# Substitutions in a minibinder against an LprI-like domain

The target is the lysozyme inhibitor LprI-like N-terminal domain-containing protein from Atopomonas.

Target sequence: MRYLFPVLSLVVSTSVHAGALNDCYDRVDTRPAVSQCLSQRLDTAQQEHTALASAALNEARSLDGVTDGRHRAVQRFQQAESAFNQYRQDFCSYTQALLASGNGAEQAALACLIDLTEAHTQRLRNR

Starting binder sequence: FKEERRKIVESAIDLGNERLVIKLLRKLQAFDASGDYSDEAQQKVLDDMQQAYDEAVAEMAAANQ

All structures and outcomes here are computed predictions, untested by experiment.

## Step 1: I22->L + L25->A

I22->L + L25->A, when compared with the starting binder, produces looser predicted binding. Both substitutions lie in the binder's second helix. L22 keeps the isoleucine's contact with target R127, but where L25 rests against target S62 and L63, alanine only grazes E59 and S62. Lost nonpolar surface is a plausible cause, although the two changes are not separated.

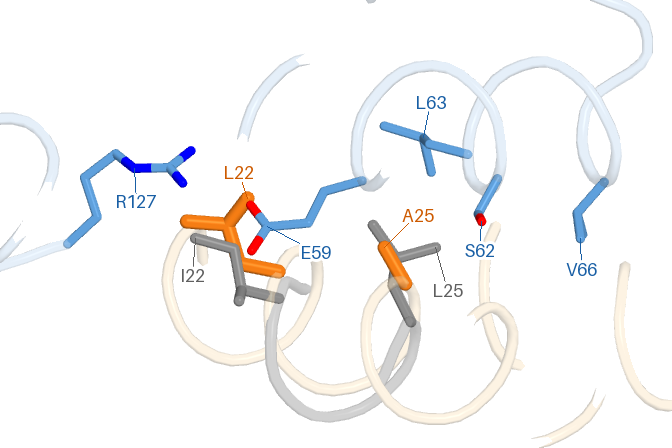
I22->L + L25->A near target E59, S62, L63, V66 and R127, with old side chains gray, new ones orange and target residues blue. Here and below, any dashes link polar atoms that lie close in one sampled model; the text counts only contacts that most of the models share.

## Step 2: D32->E

The D32->E substitution is neutral with respect to predicted affinity. Neither acidic side chain at this second-helix position makes lasting contact with the target. The starting binder remains the best design so far.

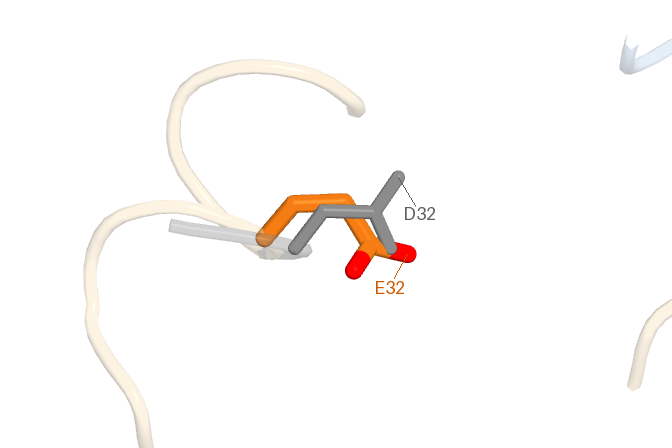
D32->E, with no target residue close enough to draw.

## Step 3: V9->A + I13->L

Here V9->A + I13->L is examined in the first helix. Predicted binding is diminished, and the pair is dropped. V9 lies against target V66, which alanine scarcely reaches. L13 retains the isoleucine's contact with target H71 and adds L63, so the smaller side chain at position 9 is the likelier cause.

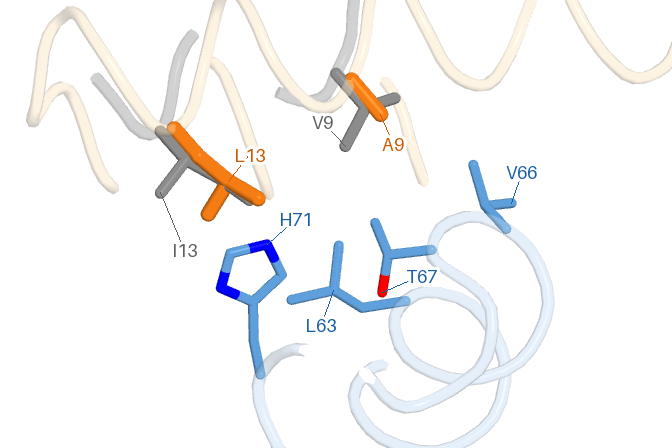
V9->A + I13->L near target L63, V66, T67 and H71.

## Step 4: R5->Q + L25->T

The sequence containing R5->Q + L25->T is predicted to bind about as tightly as before, and is not kept. Binder position 5 only brushes target V66 with either residue. Threonine, unlike the earlier alanine, preserves the contacts with target S62 and L63, and it also meets E59. This suggests that position 25 needs some bulk, though not necessarily leucine.

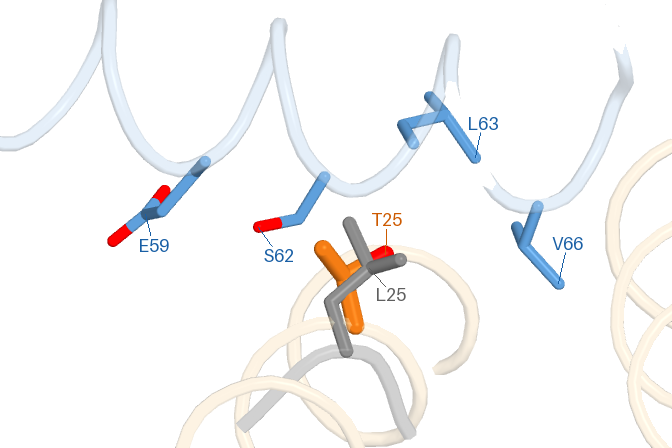
L25->T near target E59, S62, L63 and V66.

## Step 5: E10->N + E18->D

E10->N + E18->D, compared with the best design so far, produces much looser predicted binding. In the first helix, E10 forms a salt bridge with target R70, hydrogen-bonds to H71 and rests against T67 and H71. E18, in the second, merely skims target R127. The variant cannot be placed reliably, but the shorter, uncharged asparagine would forfeit the salt bridge and is the stronger suspect.

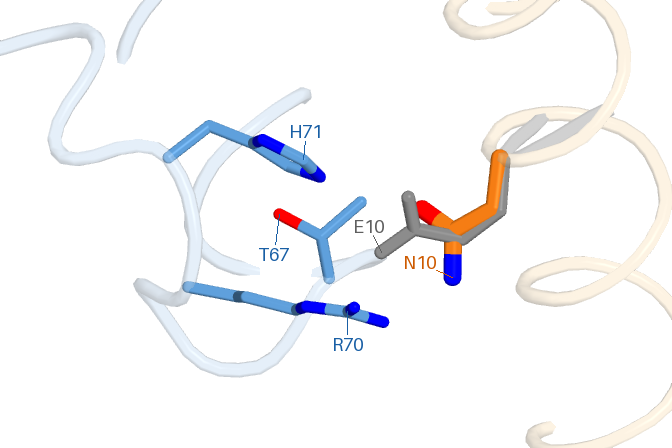
E10->N laid onto the earlier design's pose, near target T67, R70 and H71.

## Step 6: R6->L + E10->D

The R6->L + E10->D pair reduces predicted affinity and is discarded. Leucine removes a first-helix positive charge close to target R70, which might ease repulsion, while aspartate keeps the charge of E10 on a shorter side chain. The modelled arrangement is uncertain, and this step alone cannot apportion the loss.

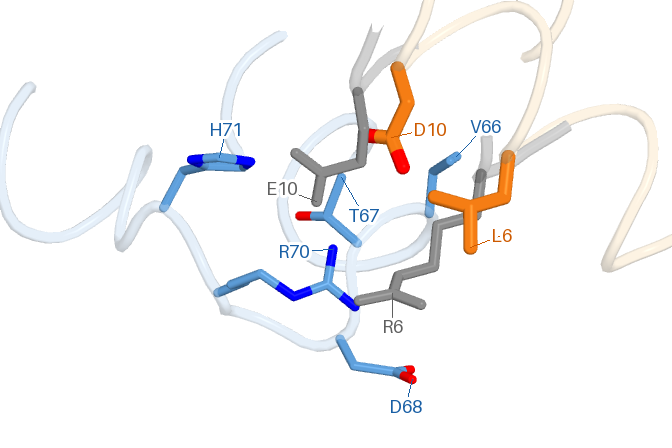
R6->L + E10->D near target V66, T67, D68, R70 and H71.

## Step 7: R6->K + Y53->F

Here R6->K + Y53->F is examined. Predicted binding is essentially unaffected, so neither is retained. Where R6 sits near the like charge of target R70, K6 forms a salt bridge with target D68; the contacts do not explain why this brings no gain. Position 53, in the binder's third helix, has no steady target contact with either ring.

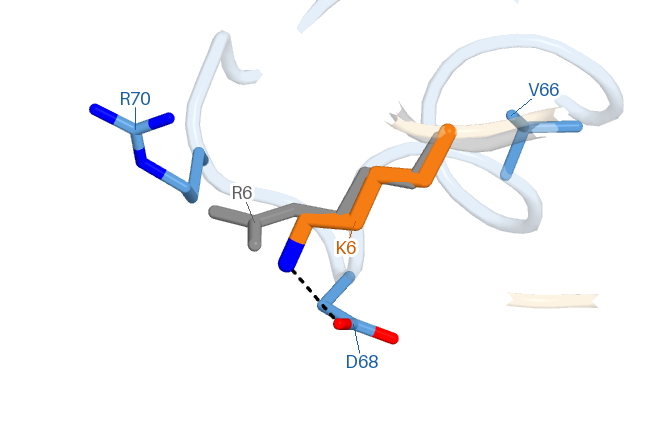
R6->K near target V66, D68 and R70.

## Step 8: I13->M + R26->W

The sequence containing I13->M + R26->W is expected to bind more loosely and is set aside. Methionine replaces the branched side chain resting on target H71, and tryptophan cannot reproduce the salt bridge from second-helix R26 to target E59. Either could matter, and the variant's position on the target is unresolved.

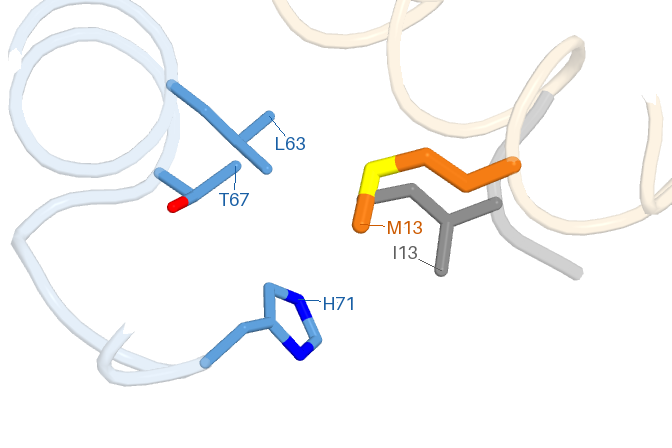
I13->M near target L63, T67 and H71.

## Step 9: E10->D

E10->D alone, compared with the best design so far, produces looser predicted binding and is not adopted. No dependable binding geometry emerges. Since the charge is preserved, reach probably matters: one methylene shorter, aspartate may be unable to engage target R70 and H71 together. This substitution could also account for the loss in step 6.

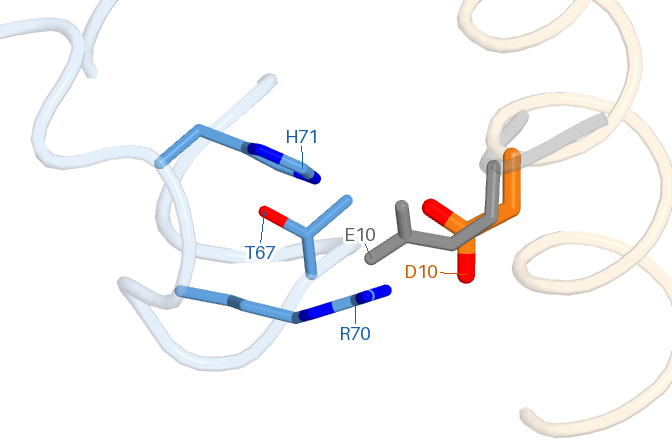
E10->D near target T67, R70 and H71.

## Step 10: L25->F + Q29->F

The L25->F + Q29->F pair sharply reduces predicted affinity and is dropped. L25 already fits against target S62 and L63, while Q29, a helical turn away, lightly touches N58, E59 and S62. Two rigid rings may crowd this target helix, though the variant's placement is too uncertain to show a clash.

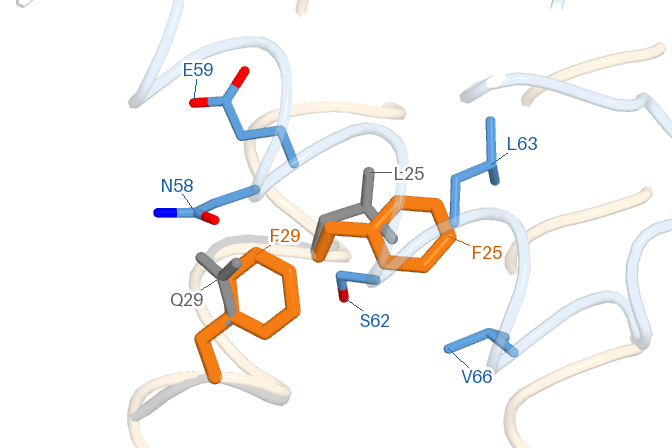
L25->F + Q29->F laid onto the earlier design's pose, near target N58, E59, S62, L63 and V66.

## Step 11: E18->Q + R19->K

Here E18->Q + R19->K is examined in the second helix. Predicted binding is enhanced, and this becomes the best design so far. Q18, like the glutamate, only skims target R127. R19 hardly reaches target N126, whereas K19 hydrogen-bonds to the backbone of N126 and R127 and lies against R127. Lysine's amino group suits backbone oxygens and may explain the gain, but neither substitution is tested alone.

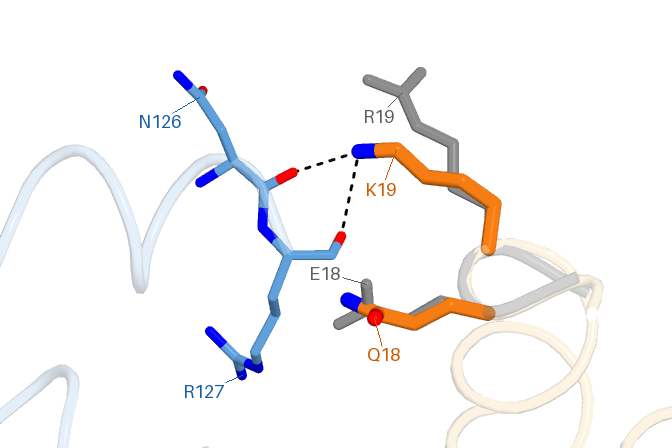
E18->Q + R19->K near target N126 and R127.

## Step 12: E10->L + K19->R

The sequence containing E10->L + K19->R is predicted to bind far more loosely, so the step 11 design stands. Leucine can form neither the salt bridge to target R70 nor the hydrogen bond to H71, and restoring arginine presumably gives up the backbone bonds of K19. Both may contribute; no trustworthy arrangement is found.

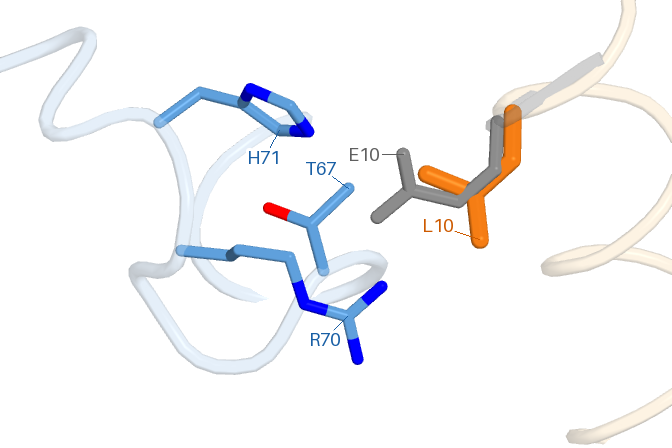
E10->L near target T67, R70 and H71.

## Step 13: Q29->M

Q29->M, compared with the best design so far, produces much tighter predicted binding and is carried forward. Glutamine only brushes target N58 and E59, whereas methionine settles against N58, E59 and S62. Even polar residues offer carbon surfaces, and a flexible, nonpolar side chain probably conforms to them better than glutamine's amide or a rigid ring.

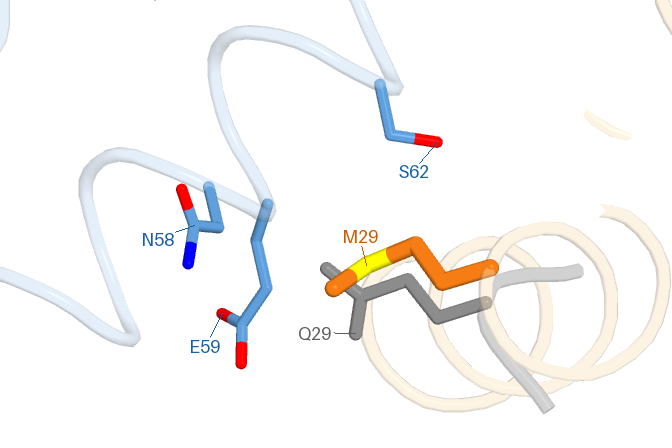
Q29->M near target N58, E59 and S62.

## Step 14: R6->Y + R26->F

The R6->Y + R26->F pair greatly reduces predicted affinity and is discarded. Binder R6 now rests on target V66 near R70, and binder R26 pairs with target E59 near R127. The rings remove both like-charge encounters but also the salt bridge. As in step 8, losing that bridge may matter, but R26 is never changed alone and this complex cannot be modelled with confidence.

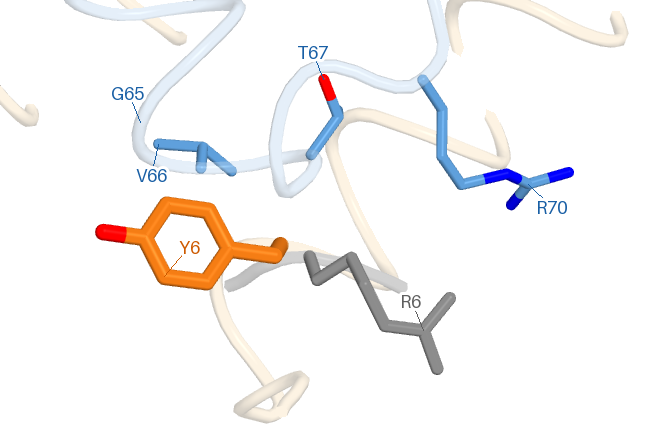
R6->Y laid onto the earlier design's pose, near target G65, V66, T67 and R70.

## Step 15: K2->R

Here K2->R is examined at the start of the first helix. Predicted binding is about the same, and lysine stays. K2 has no steady target contact, whereas arginine forms a salt bridge with target D68. As in step 7, this pairing yields no clear benefit, perhaps because water competes for both charges.

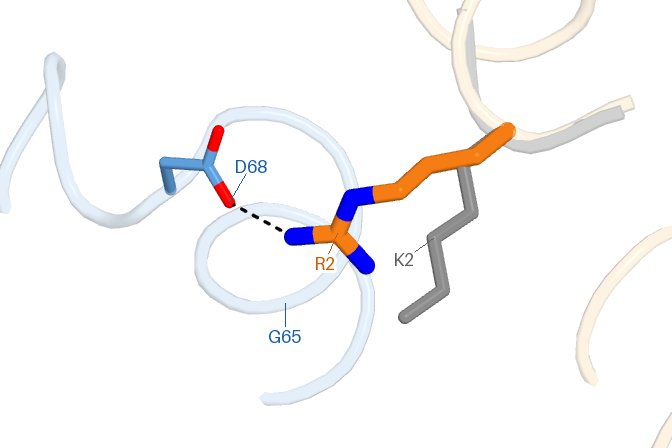
K2->R near target G65 and D68.

## Step 16: D48->E

The sequence containing D48->E is expected to bind with similar tightness and is not kept. Neither side chain at this third-helix position holds contact with the target.

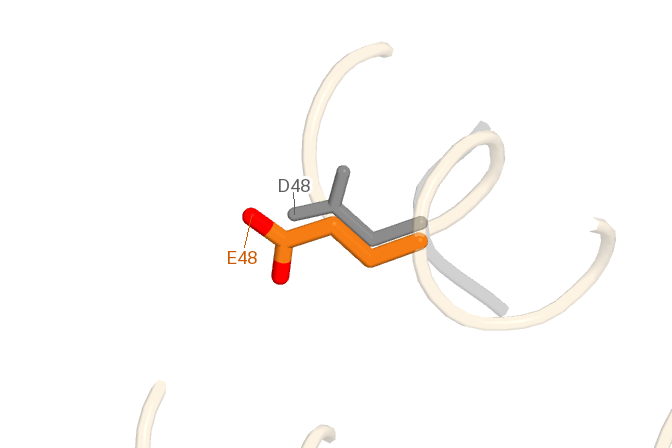
D48->E, with no target residue close enough to draw.

## The final design

The best design overall carries E18->Q + R19->K + Q29->M. It has a confidently modelled interface and is predicted to bind far better than the starting binder.

Final binder sequence: FKEERRKIVESAIDLGNQKLVIKLLRKLMAFDASGDYSDEAQQKVLDDMQQAYDEAVAEMAAANQ

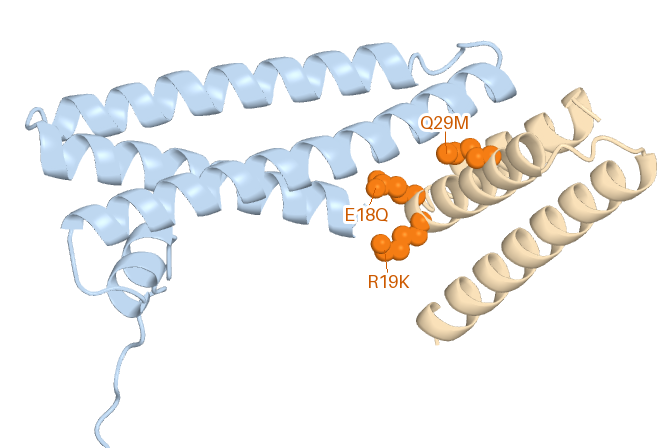
The final complex, with the target pale blue, the binder pale orange and side chains that differ from the start as orange spheres.

## What this target wants from a binder

The predictions favor an interface built from the binder's first two helices. The clearest preferences, each shown by a single substitution, are glutamate at position 10, long enough to engage target R70 and H71, and flexible, nonpolar methionine at position 29, against target N58, E59 and S62.

Paired substitutions more tentatively support lysine at 19 for the backbone of target N126 and R127, arginine at 26 for target E59, and a moderate side chain such as leucine or threonine at 25 for target S62 and L63. Binder V9 and L28 cover target V66, while I13 and I22 meet target H71 and R127, respectively.

The predictions disfavor shortening or neutralizing binder E10, and pairs that put alanine at 9 or 25 or aromatic rings at 6, 25, 26 or 29. Added salt bridges to target D68 and conservative changes at binder positions 32, 48 and 53 offer no clear predicted gain.